# Tuning a helical minibinder against CheW

The target is CheW from Ruminococcus, a member of a family of coupling proteins in bacterial chemotaxis. The site spans several strands, their neighbouring loops and the end of the chain.

Target sequence: MADVYELLDNGGQLLTFTAGGEYYGFYILDVADIIEMPAFTVIPTAPPYVLGLMNHRGKAVPVMDLRLRLGLPKGDYDDRSCVIVIEVNTMQCGLAVDRVSDVENITTDMIARSPVDTGLVKGFVIRDGRPRIAILDPESVART

Starting binder, 64 residues in three helices: SLLEILEKIQEVLDKLVKAEDDEEYERNFEKLARIMGIDDPEEFRKIRKEFRKLIDEINRERRR

In silico complex, binder last:
Amino acid sequence: MADVYELLDNGGQLLTFTAGGEYYGFYILDVADIIEMPAFTVIPTAPPYVLGLMNHRGKAVPVMDLRLRLGLPKGDYDDRSCVIVIEVNTMQCGLAVDRVSDVENITTDMIARSPVDTGLVKGFVIRDGRPRIAILDPESVART
Amino acid sequence: SLLEILEKIQEVLDKLVKAEDDEEYERNFEKLARIMGIDDPEEFRKIRKEFRKLIDEINRERRR
Repeated sequence: MADVYELLDNGGQLLTFTAGGEYYGFYILDVADIIEMPAFTVIPTAPPYVLGLMNHRGKAVPVMDLRLRLGLPKGDYDDRSCVIVIEVNTMQCGLAVDRVSDVENITTDMIARSPVDTGLVKGFVIRDGRPRIAILDPESVART
Repeated sequence: SLLEILEKIQEVLDKLVKAEDDEEYERNFEKLARIMGIDDPEEFRKIRKEFRKLIDEINRERRR
């Protein structure tokens, strides 16, 4: 699957979405699906940010609460909330998010790499008059 | 580590999906319960039921 650094180096299409009032994005090539909030089967020993397991197309796929994965306060999900399914290597992982927005075309002149390697956010989209978008690394997010 | 635990859980889940009979399924579910640290009998029965539902749904979908 695609490497987040490929997007940072070359630009491309970014799926944009919100969590906790902030904008985030994944390189579109890492996104396998976008689905409505499913029912979850609980995993008792998982970290609090793991909501549980879902059946996605005949596979048991873990789903995380993106707010909690990022260290943000927990919030309520509603009927506009979604799960973004990402692919990392040969595995899939779901992320519960507040709202999916749009697919945006991003060029390298819009990208600022993260000055601190925190592991999850590798760069930002910066455009005049628009909110910044934090570019997430699927591999880092999925590493529990 | 926690990552190792989640990887082990995923491996056992794959075995639950592929189990050919109830004995194989129950052996693997008991392994899963041990990994998850379930030692309360009521919690064990609840989680067994919930995972059985999940695995049944997965197997029905795979037949399509």

All structures and effects on binding described here come from computation, not measurement. Each variant is made from the running best and compared with it, and a mutation is carried forward only if it improves the prediction.

## Helix 1 and the target's chain end

Binder Leu2 rests against target Pro47. Would Leu2Val make the binder better?

Result: Probably not; predicted binding is about the same. Valine keeps the Pro47 contact and adds target Thr144, while binder Met36 loses target Pro44. The shorter hydrophobic side chain seems an adequate substitute.

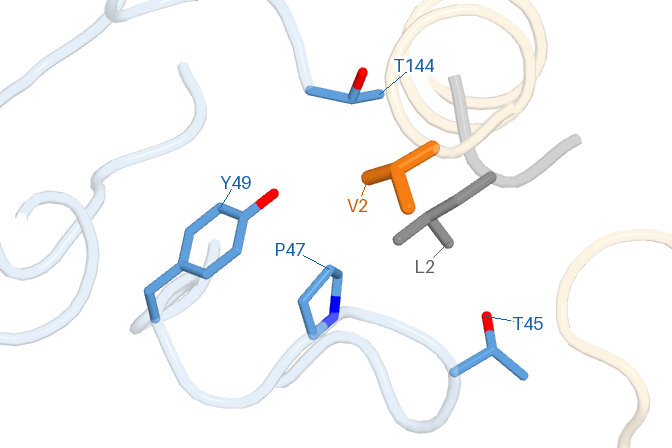
Leu2Val, with the old side chain in gray, the new one in orange, and target Thr45, Pro47, Tyr49 and Thr144 in blue. Only one of the repeated predictions is pictured each time, with dashes for its possible hydrogen bonds; the discussion ignores those that don't recur across predictions.

Binder Ile9 only grazes target Ile43 and Thr45. How does binding shift, if at all, with Ile9Met?

Result: It is not predicted to shift appreciably. Methionine merely brushes Ile43. Elsewhere, helix 1 gains contacts with target Val50, Pro62 and Val88 but loses Pro47, Leu53 and Thr144, changes that may cancel out.

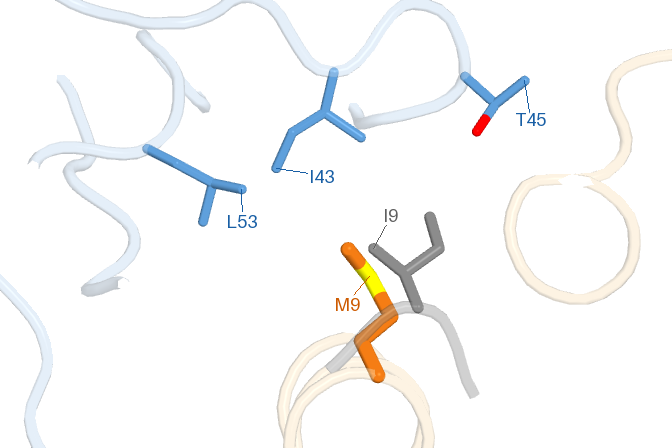
Ile9Met beside target Ile43, Thr45 and Leu53.

Binder Leu3 makes faint contact with target Arg143 and Thr144. Is it true that Leu3Val binds more poorly than the running best?

Result: No, computed binding is comparable. Valine settles against Arg143 and binder Met36 gains contacts with target Ile43 and Thr45, while binder Leu6 leaves Thr144. The exchange apparently brings no net benefit.

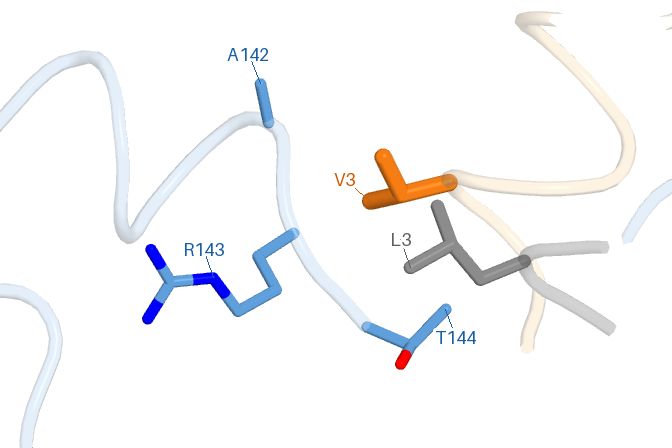
Leu3Val with target Ala142, Arg143 and Thr144.

Binder Leu6 lies against target Thr144. Would Leu6Thr improve the binder?

Result: Probably not; it looks unchanged in the model. The small, polar threonine has no lasting contact with the target, which suggests that leucine's contact with the chain end contributes little.

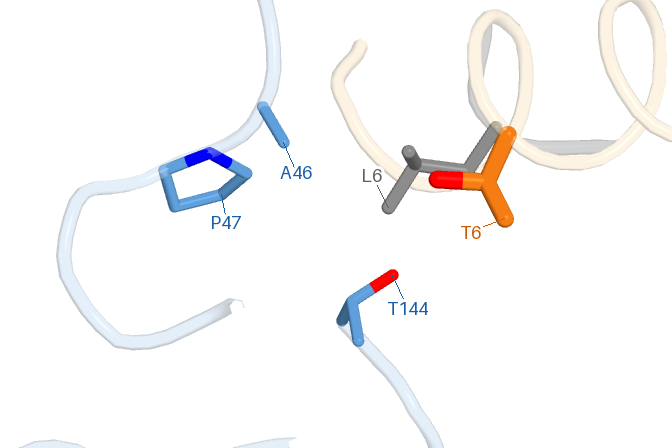
Leu6Thr with target Ala46, Pro47 and Thr144.

## Helix 3 around target Asn55

Binder Leu54 sits among target Thr41, Leu53 and Asn55. What happens to binding with Leu54Met?

Result: Predicted binding falls. The variant cannot be placed reliably on the target, so its contacts offer no explanation. One possibility is that the longer, more flexible methionine fits less neatly than branched leucine.

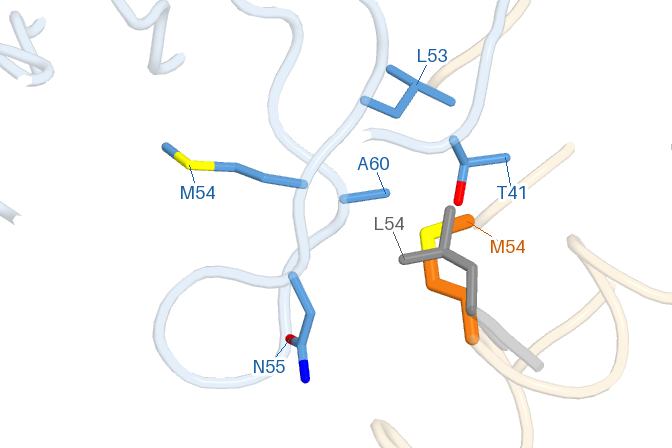
Leu54Met with target Thr41, Leu53, Met54, Asn55 and Ala60.

Binder Glu61 hydrogen-bonds to target Asn55 and leans on target Arg57 and Gly58. Would a colleague be correct to expect weaker binding from Glu61Thr?

Result: No, predicted binding is far stronger, and this variant becomes the running best. Threonine keeps the same partners, including the hydrogen bond. Elsewhere, binder Leu2 gains target Tyr49, binder Met36 exchanges target Pro44 for Ile43 and a backbone hydrogen bond to Thr45, and binder Leu6 loses target Thr144. A short side chain may hold the Asn55 bond with less loss of freedom, though the contacts alone do not explain so large a gain.

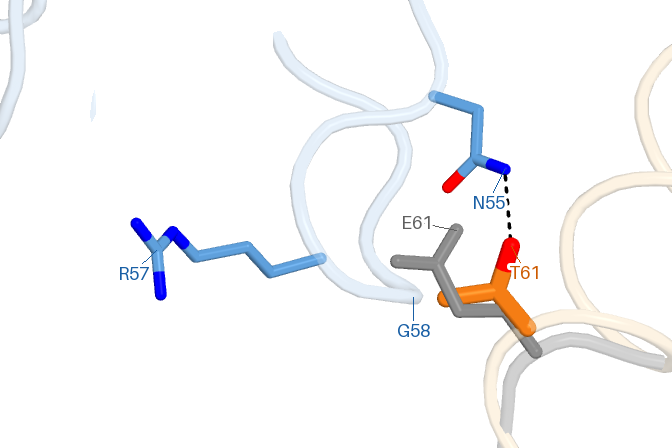
Glu61Thr beside target Asn55, Arg57 and Gly58.

With Thr61 in place, binder Leu54 still meets target Thr41, Leu53 and Asn55. Would Leu54Phe make the binder better?

Result: Probably not; the prediction is worse. Phenylalanine keeps those neighbours and adds target Met54 and Ala60, so wider contact need not mean a better fit. Since methionine also fares worse, this spot probably favors leucine's size and shape.

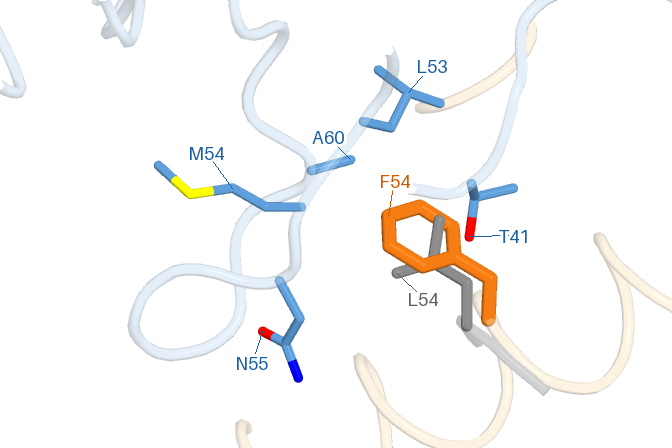
Leu54Phe with target Thr41, Leu53, Met54, Asn55 and Ala60.

The backbone of binder Glu57 hydrogen-bonds to target Asn55. Does binding move either way with Glu57Gln?

Result: Modelled binding stays about level. Glutamine rests against Asn55 without that backbone bond. It resembles glutamate in size but is neutral, so the negative charge appears dispensable.

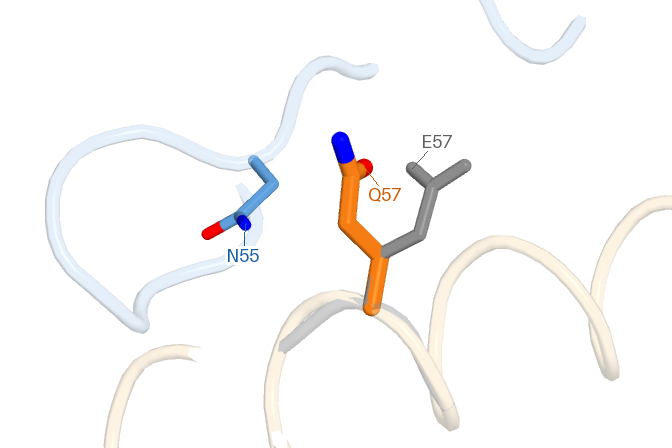
Glu57Gln next to target Asn55.

## The target loop around Pro44 and Pro47

Binder Leu2 now touches target Pro47, Tyr49 and Thr144. Is it true that Leu2Phe weakens binding?

Result: No, binding is predicted to strengthen, and Phe2 joins Thr61 in the running best. The ring keeps Pro47 and trades the other partners for target Ala46 and Val50. Aromatic rings often pack well against proline, and a broad face may cover this nonpolar patch better than leucine or valine can.

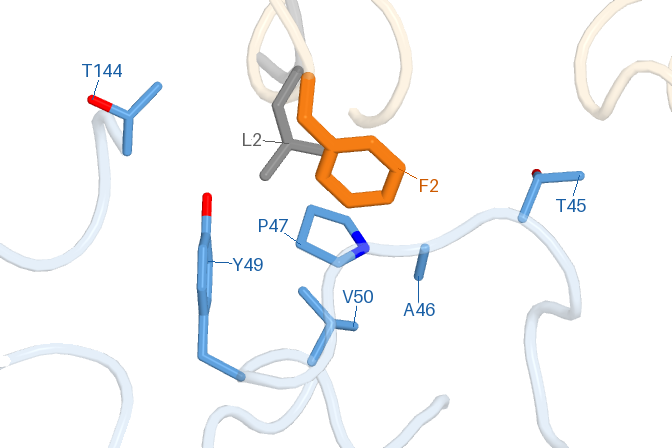
Leu2Phe with target Thr45, Ala46, Pro47, Tyr49, Val50 and Thr144.

Binder Glu43, in helix 3, lies against target Pro44. Would Glu43Ala give a better binder?

Result: Probably not; expected binding is much the same. Alanine makes no consistent target contact, while binder Leu3 picks up target Ala142. The glutamate's contact seems minor or easily offset.

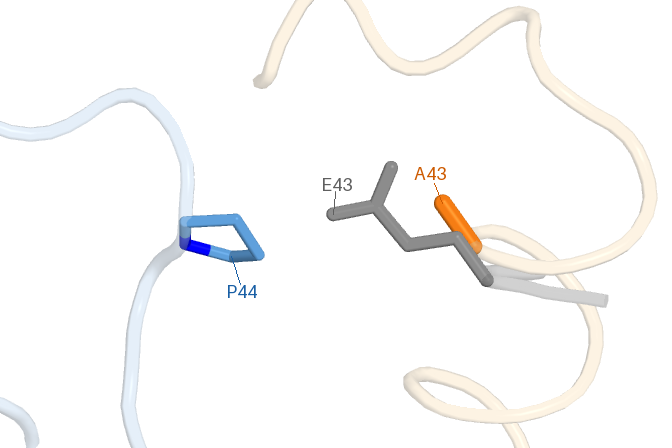
Glu43Ala near target Pro44.

## Along the face of helix 3

Binder Ile58 nestles against target Asn55, Gly58 and Ala60. How does binding shift, if at all, with Ile58Val?

Result: It shifts downward in the prediction. Valine retains Asn55 and Gly58 but touches target Lys59 in place of Ala60. Isoleucine's extra carbon probably fills space beside the small alanine that valine leaves empty.

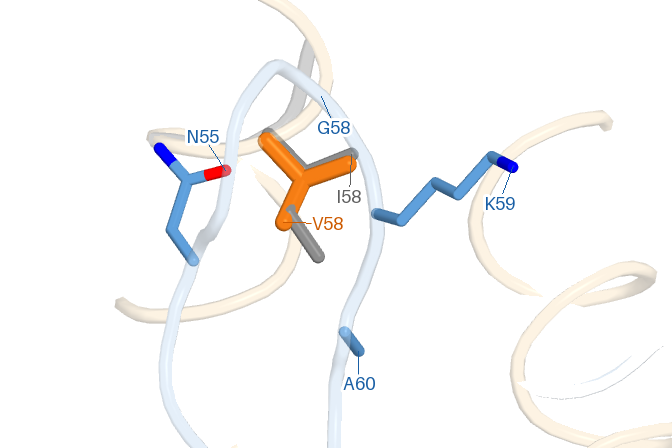
Ile58Val with target Asn55, Gly58, Lys59 and Ala60.

Binder Phe51 covers target Thr41 and Leu53. Does Phe51Tyr bind more poorly than the running best?

Result: No, it is computed to bind more strongly, and Tyr51 is carried forward. Tyrosine keeps the packing and adds a hydrogen bond to the backbone of target Val42, the likely source of the gain. Elsewhere, the backbone of binder Leu3 bonds to target Thr144, binder Met36 moves from target Ile43 to Pro44, and binder Glu43 leaves that proline.

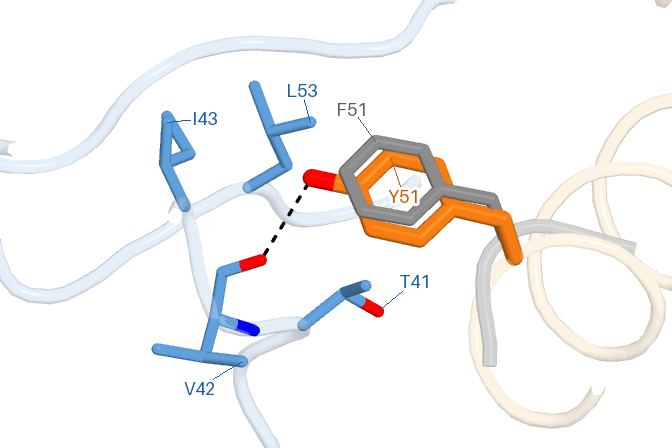
Phe51Tyr with target Thr41, Val42, Ile43 and Leu53.

Binder Glu50 just skims target Thr41 and Val42. Would Glu50His make the binder better?

Result: Probably not; the prediction hardly changes. Histidine is similarly marginal to both residues, so this position is probably too peripheral for the swap to matter.

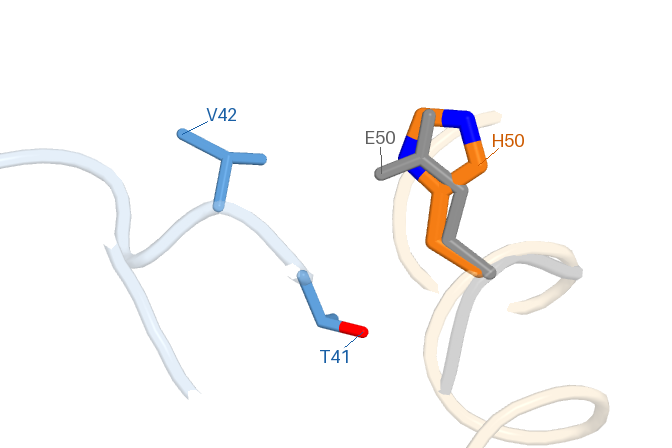
Glu50His near target Thr41 and Val42.

## Helices 1 and 3 over the target's strands

In the running best, binder Leu6 rests on target Pro62. Which way, if any, does Leu6Lys move binding?

Result: Predicted binding weakens. Lysine touches target Pro62 and Met91, but binder Phe2 abandons target Ala46 and Pro47 for Pro62, and binder Leu3 loses its backbone bond to target Thr144. Threonine is tolerated in the starting design, so the likely trouble is a long, charged side chain among nonpolar neighbours, more than polarity itself.

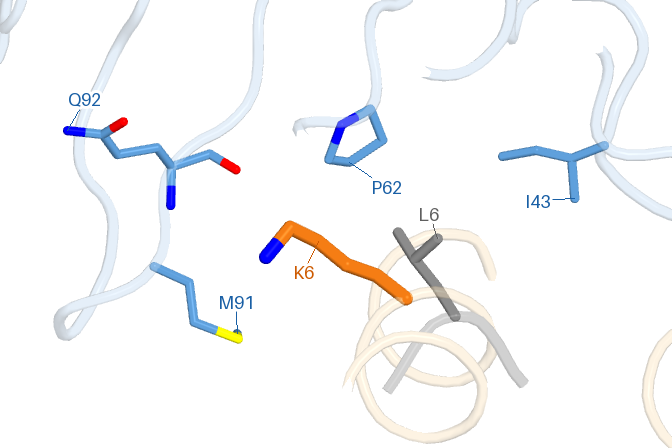
Leu6Lys with target Ile43, Pro62, Met91 and Gln92.

Binder Glu57 still bonds to target Asn55 through its backbone. Is it true that Glu57Leu binds less well?

Result: No, modelled binding is comparable. Like glutamine, leucine simply lies against Asn55. Charged, polar and hydrophobic residues fare alike here, suggesting that the side chain matters little.

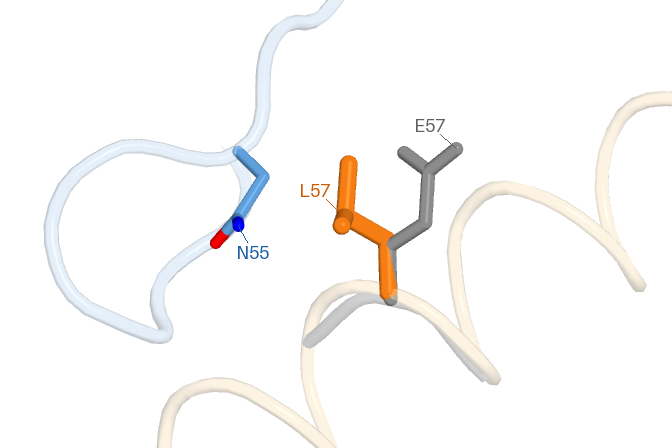
Glu57Leu next to target Asn55.

Binder Leu3 engages the target through a hydrogen bond from its backbone to Thr144. Would Leu3Trp improve the binder?

Result: Probably, yes; predicted binding improves, making this the running best. Tryptophan gives up that bond but reaches target Met64, Val88, Met91 and Cys93 on the strands, plus Ala142 and Arg143 on a helix. Binder Ser1 now bonds to the Arg143 backbone, binder Gln10 meets Met91, and binder Met36 regains target Ile43. The large ring likely fills a mostly hydrophobic recess that leucine and valine cannot span.

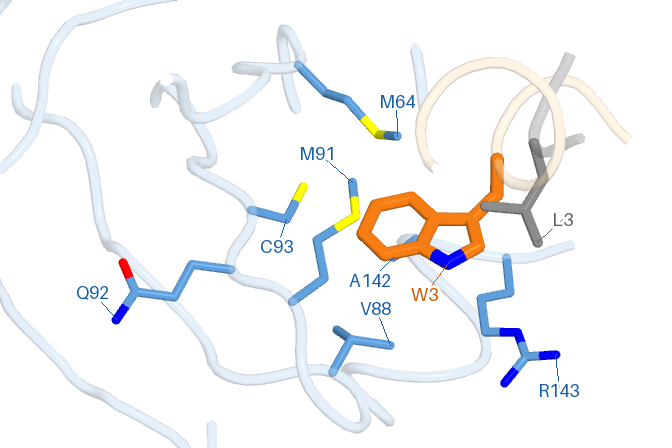
Leu3Trp with target Met64, Val88, Met91, Gln92, Cys93, Ala142 and Arg143.

Binder Leu13 contacts target Leu53. How does binding respond to Leu13Phe?

Result: It is predicted to stay about the same. Phenylalanine keeps Leu53 and adds target Ala60. Binder Ile9 gains target Ile43, and binder Glu43 replaces Met36 against target Pro44. The contacts do not reveal why the added packing brings no benefit.

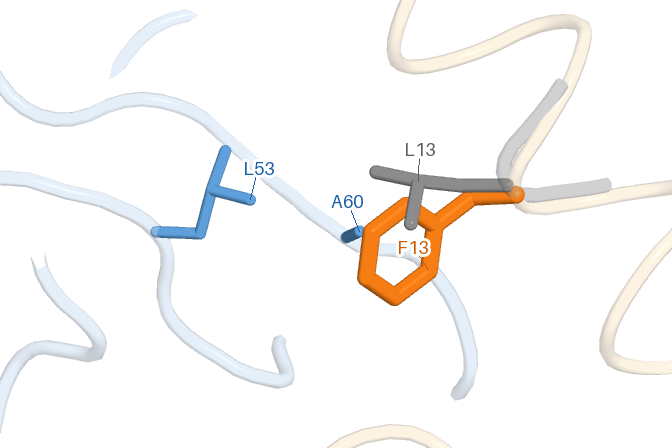
Leu13Phe beside target Leu53 and Ala60.

## The whole interface

The overall best design is Leu2Phe + Leu3Trp + Phe51Tyr + Glu61Thr. It is predicted to bind far better than the start, and its interface is modelled with confidence.

Final sequence: SFWEILEKIQEVLDKLVKAEDDEEYERNFEKLARIMGIDDPEEFRKIRKEYRKLIDEINRTRRR

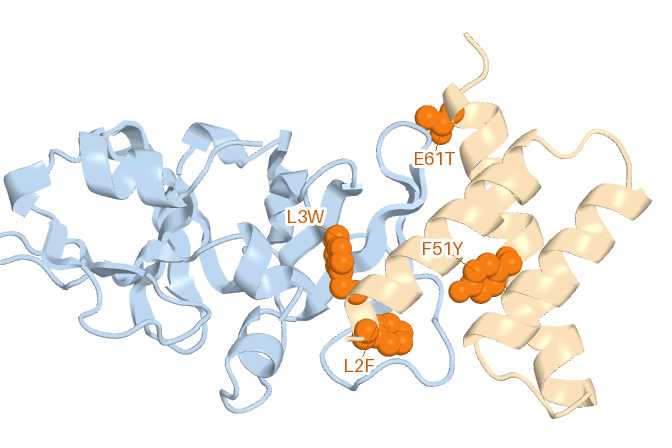
The final complex, with the target in pale blue, the binder in pale orange and the mutated side chains as orange spheres.

On binder helix 1, the predictions favor aromatic side chains near the start: phenylalanine at position 2 against target Ala46, Pro47 and Val50, and tryptophan at position 3 on the hydrophobic surface around target Val88 and Met91.

On binder helix 3, they favor a precise fit. Position 51 suits tyrosine, which both packs and hydrogen-bonds to the target backbone. Leucine at 54 and isoleucine at 58 supply branched hydrophobic surfaces around target Leu53, Asn55 and Ala60. Position 61 suits a short, polar threonine that bonds to Asn55.

The mutations tried at binder positions 9, 13, 43, 50 and 57 make little predicted difference. The predictions argue against lysine at 6, methionine or phenylalanine at 54, and shortening 58 to valine.